Client: The target is an ArsR family transcriptional regulator from an Actinomycetes bacterium: MIPVLTTTGHVLVAIALCPDSRVRDIATSIGVTERTVIISISQLVDAGVISVEKSGRRNLYKVNHEHQVHVGPASLKICDLVQLVAHSSIGGTNDDGYE

The starting nanobody, numbered sequentially, is: QVQLVESGGGLVQPGGSLRLSCVDSRSIFRSAIVNWYRQAPGKERELVAALFRYGLTEYADSVKGRFTISRDNAKNTVYLQMRDLKPEDTAVYYCNLEDGDSGEEGPWGQGTQVTVSS

The predicted pose of the binder on its target:
């Protein structure tokens, strides 16, 4: 399967679907290093796309769902992007954790 | 302009604890990462822990659960709290600033020696 989003895009989607995801789990699901994931999270915070709050021993993320991002020449609200990805799993017969 | 100075090393018995200090003078670069590395004689320098912006951290698998990296913003100091020390942790420990965008590192200091011996 060919990944069509940037690493940062994949990280955003993973966080939006599960805001308490561990960095290790995100890295494994995307097939990149933990360091790569952490740098992507930092970039998303810099851009105001997400925020990070500490909760004891782990990070909790908030996605700014009304924030707009560029997808090529288009501008999308993050909530619309996330909703599209969340609905895409309905079309397959594969495991429910994939699509 | 950025000067990182390591301290807090010493001789400790297995199972003991040490807290290393790295005085961090934050630059105006927006993507700085504070790394702790270690190097044993005849070995390559290896990453031990890193502190990123927004409190994000990374640890080598060999030290997870035993070492903790933290920052005291009032003192511009980054700490490496080392617990349950093992002979394999014996090395010179260095802290170094890395630019998160370019990956360029600042100059290396002298480091601080940690020796774990019974």

Consultant: All structures and binding effects here are computed rather than measured, and may be mistaken.

Client: What does Y54E+G55S do to the nanobody?

Consultant: It brings a large predicted loss. In CDR2, Y54 lies against the target's S42, V45 and D46 and hydrogen-bonds to D46, while G55 only grazes the target's K54. The mutant has no reliable placement, but glutamate plausibly both loses the ring's packing and repels D46.

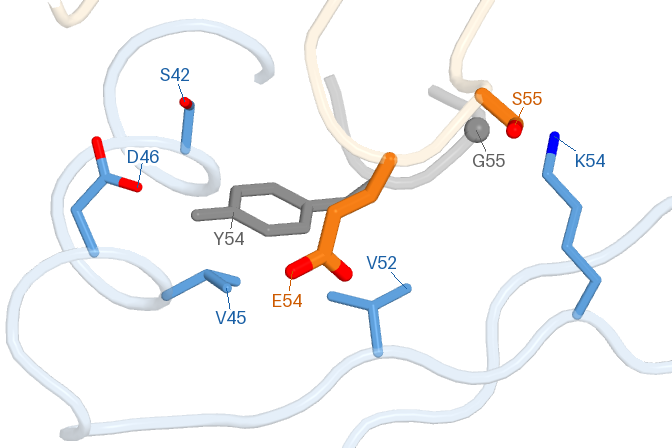
Y54E+G55S near target S42, V45, D46 and K54, with old side chains gray, new ones orange and target residues blue. Each close-up shows one of several predicted models, with close polar atoms joined by dashes; the description keeps to bonds found in a majority of the models.

Client: And F52W+R53N+Y54F, all in CDR2?

Consultant: The modelled interaction gets much weaker, with no dependable pose. F52 rests on the target's R35 and I38, and R53 forms a salt bridge with its D46. Asparagine lacks the charge and phenylalanine lacks tyrosine's hydroxyl, so both polar links to D46 may go, while tryptophan could crowd position 52.

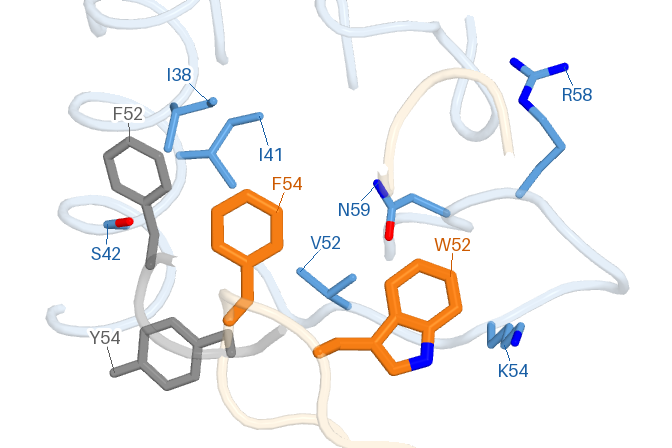
Y54F and F52W, with target I38, I41, S42 and V52.

Client: How does R53P+L56F fare?

Consultant: It is predicted to impair binding severely. Proline cannot keep the D46 salt bridge and restricts the loop's backbone. L56 in CDR2 nestles against the target's I38 and I41, where a rigid ring may fit poorly. Either could explain why no convincing complex emerges.

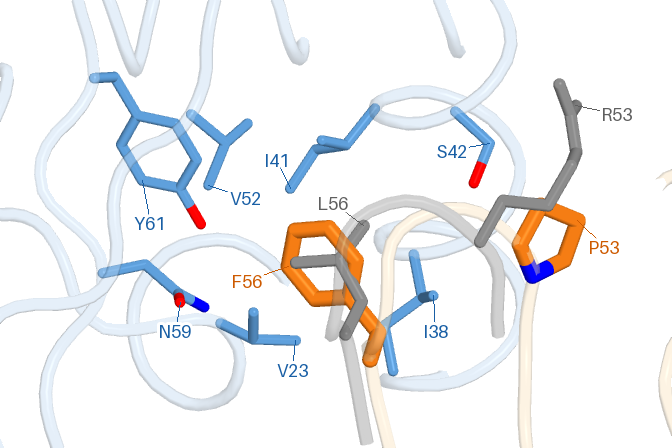
L56F+R53P beside target I38, I41 and S42.

Client: What about R53K+Y54P+L56S?

Consultant: A large predicted loss, with the placement left uncertain. Lysine keeps the positive charge facing the target's D46, so I suspect the other two: proline removes Y54's ring and hydrogen bond, and serine offers the target's isoleucines little hydrophobic surface.

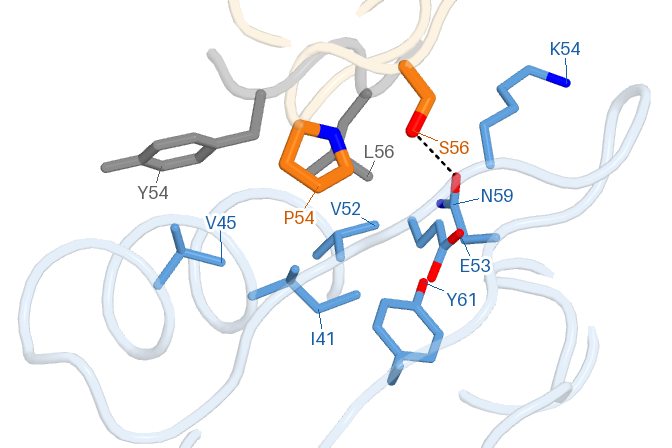
Y54P and L56S, with target I41, V45 and V52.

Client: What happens with F29S+G100E?

Consultant: The modelled interaction gets stronger, and this mutant becomes the template. Position 29 in CDR1 has no persistent target contact before or after. Nor does G100 in CDR3, but E100 reaches the target helix, lying against I39 and hydrogen-bonding to S42. The nanobody's L56 also gains contact with S42. Glutamate's length and polar tip offer a likely explanation, though neither substitution is tested alone.

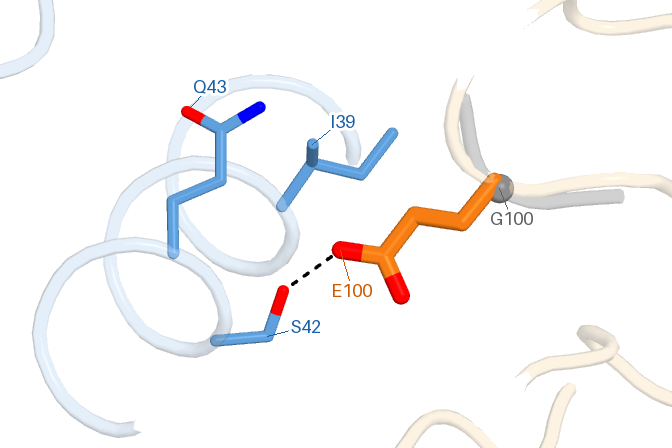
G100E with target I39, S42 and Q43.

Client: On that template, what does Y54L+E58W give?

Consultant: It is predicted to be very harmful, and yields no trustworthy pose. E58 in CDR2 contacts the target's R35 and I38 and pairs with R35's charge. Tryptophan cannot make that salt bridge, and leucine's side chain cannot replace Y54's hydrogen bond to D46. Hydrophobic bulk seems a poor exchange for these polar links.

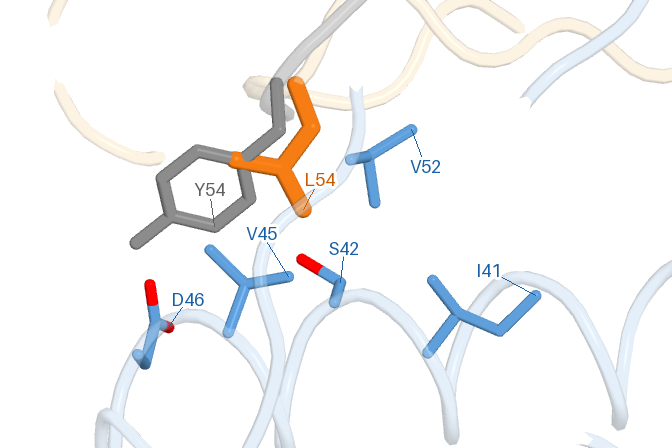
Y54L near target S42, V45 and D46.

Client: And A50E+Y54I+E100W?

Consultant: Predicted binding falls sharply, and the complex is unresolved. A50 in CDR2 only brushes the target's R35, so glutamate might attract that arginine but may lack room. Isoleucine and tryptophan meanwhile remove the groups that hydrogen-bond to the target's D46 and S42.

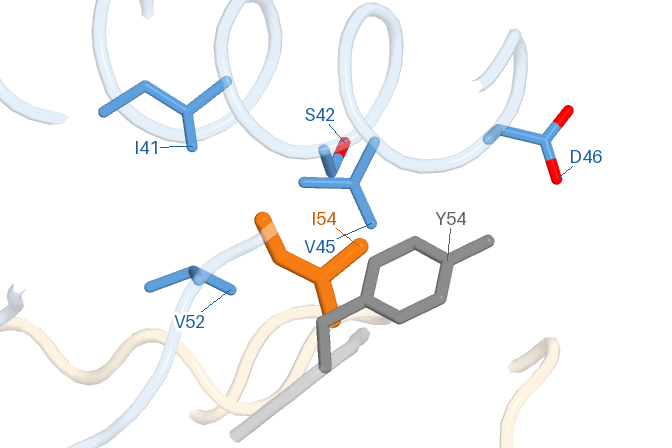
Y54I, with the mutant laid onto the earlier design's pose, near target S42, V45 and D46.

Client: What is the effect of R30S+D99N?

Consultant: It is predicted to be harmless, with no real gain, so the template stays. Neither position 30 in CDR1 nor 99 in CDR3 engages the target consistently, before or after, which fits their tolerance of losing these charges.

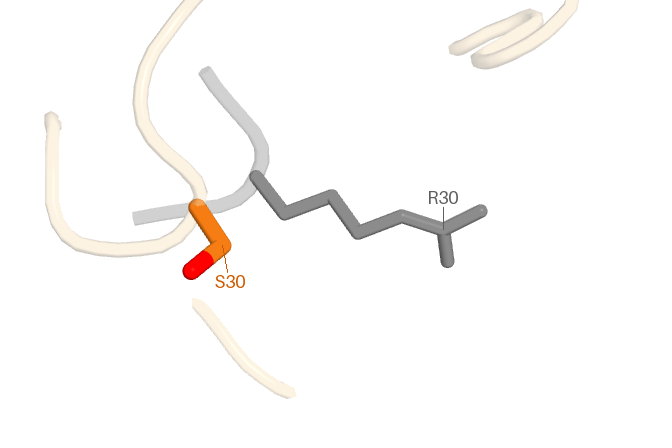
R30S, with no target residue close enough to draw.

Client: How about S31E+R53K+D99N?

Consultant: This is predicted to improve binding, and all three carry forward into the new template. R53 both leans on the target's D46 and forms a salt bridge with it, whereas K53 keeps just the bridge. Positions 31, in CDR1, and 99 make no lasting target contact either way. The contacts don't explain the gain, and no single substitution can take credit.

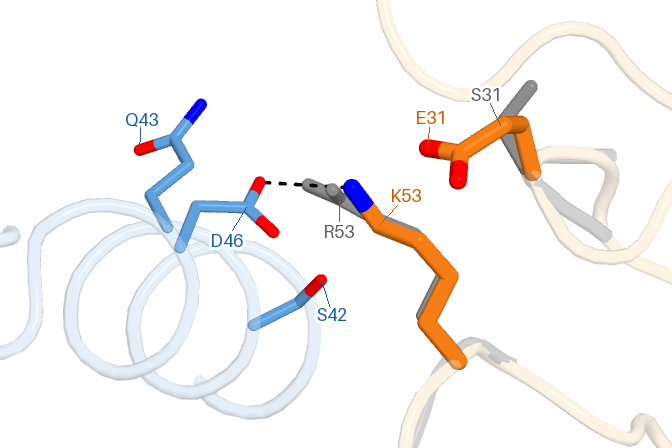
R53K and S31E, with target S42, Q43 and D46.

Client: What follows from F52Q+Y54F+L56S?

Consultant: A large predicted loss, without a credible pose. In this template, F52 covers the target's R35, I38 and I39, and L56 touches its I38, I41, S42 and V52. Polar replacements probably serve this largely hydrophobic patch badly, and Y54 loses its hydroxyl too.

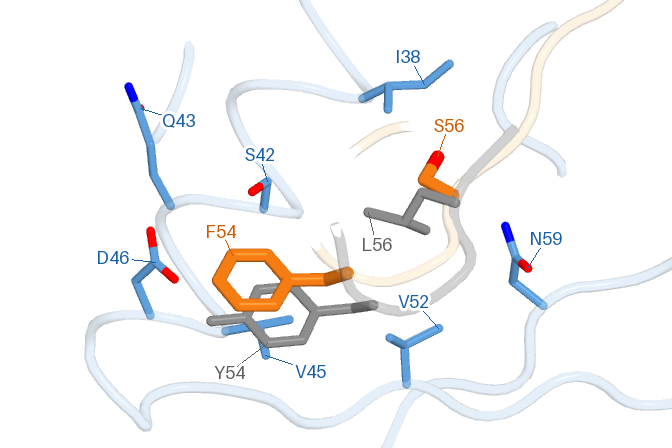
Y54F and L56S, with the mutant laid onto the earlier design's pose, near target I38, S42, D46 and V52.

Client: And F52E+E100Y?

Consultant: The modelled interaction becomes far weaker, with no settled placement. Glutamate at 52 could attract the target's R35, but would put a charge against I38 and I39. Tyrosine at 100 can hydrogen-bond, yet its ring may not fit where glutamate reaches the target's S42.

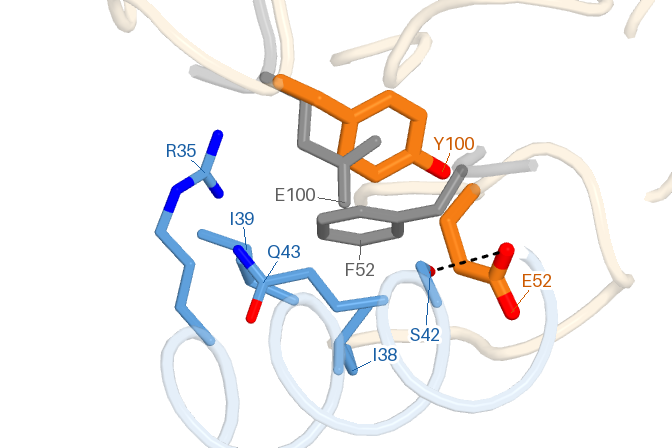
F52E+E100Y beside target R35, I38, I39 and S42.

Client: What does K53Y+E98P do?

Consultant: It is predicted to impair binding greatly. K53 pairs with the target's D46, and E98 in CDR3 with its R35. Neither replacement is charged, and proline may also distort CDR3. The mutant cannot be placed reliably, but losing two salt bridges is a reasonable explanation.

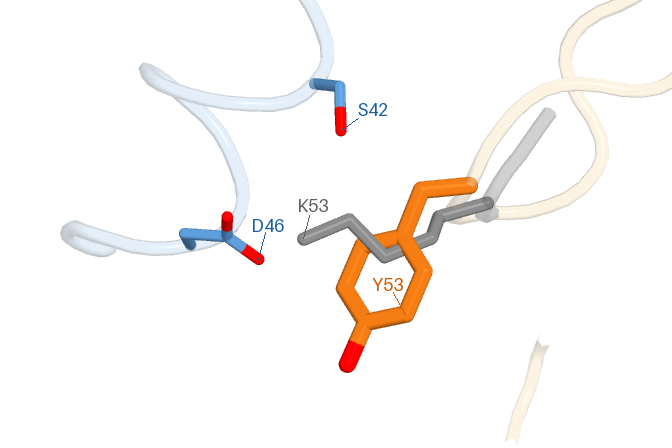
K53Y, with the mutant laid onto the earlier design's pose, near target S42 and D46.

Client: What about N35E+A50G+F52W?

Consultant: The predicted loss is large, and the pose doubtful. The nanobody's N35 in CDR1 hydrogen-bonds to the target's R35, which A50 and F52 also border. Glutamate looks complementary, but E58 and E98 already meet that arginine, so a third acid may be excessive. Glycine could loosen the backbone, and tryptophan may again be too big.

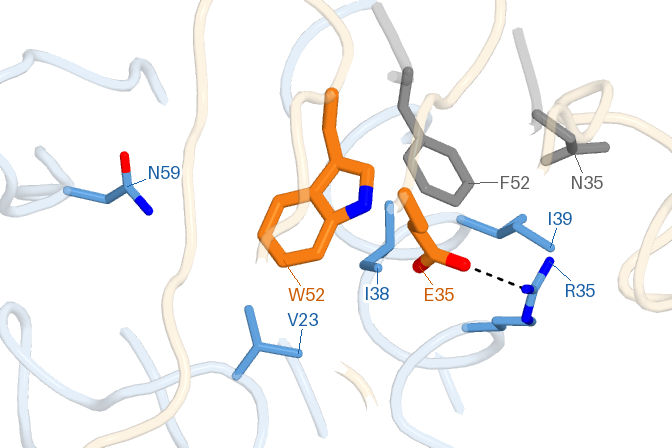
F52W and N35E, with target R35, I38 and I39.

Client: How does K53T+T57D+E100Y come out?

Consultant: Much weaker in the model, with no clear binding position. Threonine gives up the salt bridge to the target's D46, and tyrosine may disturb E100's contacts with I39 and S42. T57 in CDR2 only skims the target's I38 and K54, so aspartate's contribution is hard to judge.

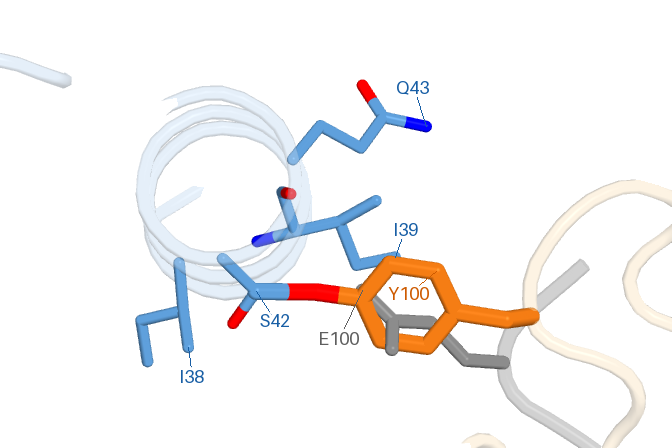
E100Y near target I38, I39, S42 and Q43.

Client: And F52G+K53R?

Consultant: This is predicted to be strongly harmful, leaving no reliable pose. Arginine at 53 bridges to the target's D46 in the earlier templates, so suspicion falls mainly on glycine, which removes the whole ring covering the target's R35, I38 and I39.

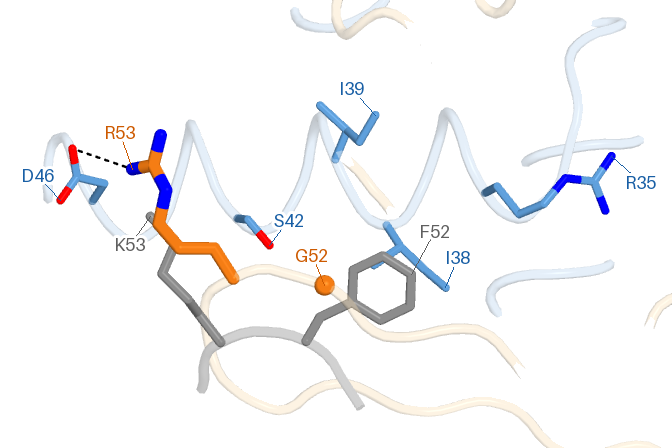
K53R+F52G with target R35, I38, I39 and D46.

Client: What is the outcome for K53S+L56Q?

Consultant: A large predicted loss, again without a convincing complex. Serine cannot supply the charge that meets the target's D46, and glutamine puts a polar amide where leucine fits against I38, I41 and V52. Both probably matter, but their effects cannot be separated.

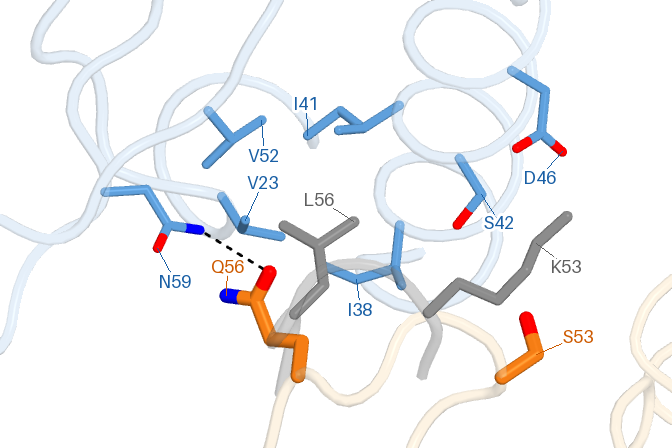
L56Q+K53S near target I38, I41, D46 and V52.

Client: Which design is best overall?

Consultant: The template carrying F29S+S31E+R53K+D99N+G100E, a large predicted gain over the start, with a moderately confident interface: QVQLVESGGGLVQPGGSLRLSCVDSRSISREAIVNWYRQAPGKERELVAALFKYGLTEYADSVKGRFTISRDNAKNTVYLQMRDLKPEDTAVYYCNLENEDSGEEGPWGQGTQVTVSS

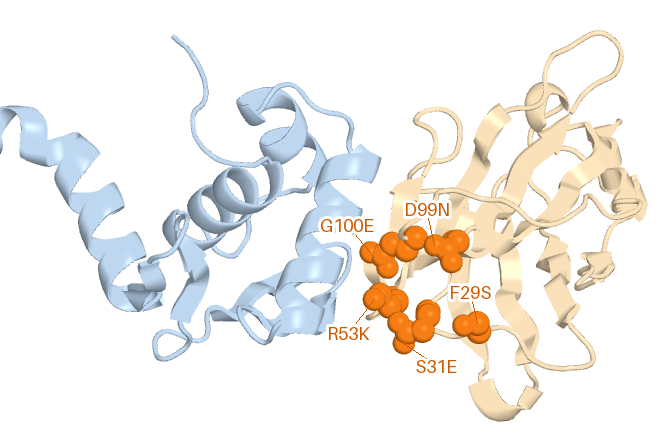
The whole final complex, target pale blue and nanobody pale orange, with side chains that differ from the start as orange spheres.

Client: What does this target want from a binder?

Consultant: The predictions favor hydrophobic cover of the target helix around I38, with complementary charges on either side. The nanobody's F52 and L56 supply the cover, and Y54 adds a ring over the target's S42 and V45 plus a hydrogen bond to D46. That aspartate also suits lysine or arginine at nanobody position 53.

The target's R35 is met by the nanobody's E58, E98 and neutral N35, while E100 extends the interface to the target's I39 and S42. In the framework, D61 pairs with the target's R24 and K64 with its E34, though each also lies near a like charge and neither is varied.

The predictions argue against shrinking, enlarging or adding polarity at nanobody positions 52 and 56, replacing Y54, removing the charges at 53, 58 or 98, and putting large aromatics at 100. Positions 29, 30, 31 and 99 look more tolerant. Since every mutant combines substitutions, these individual preferences remain inferences.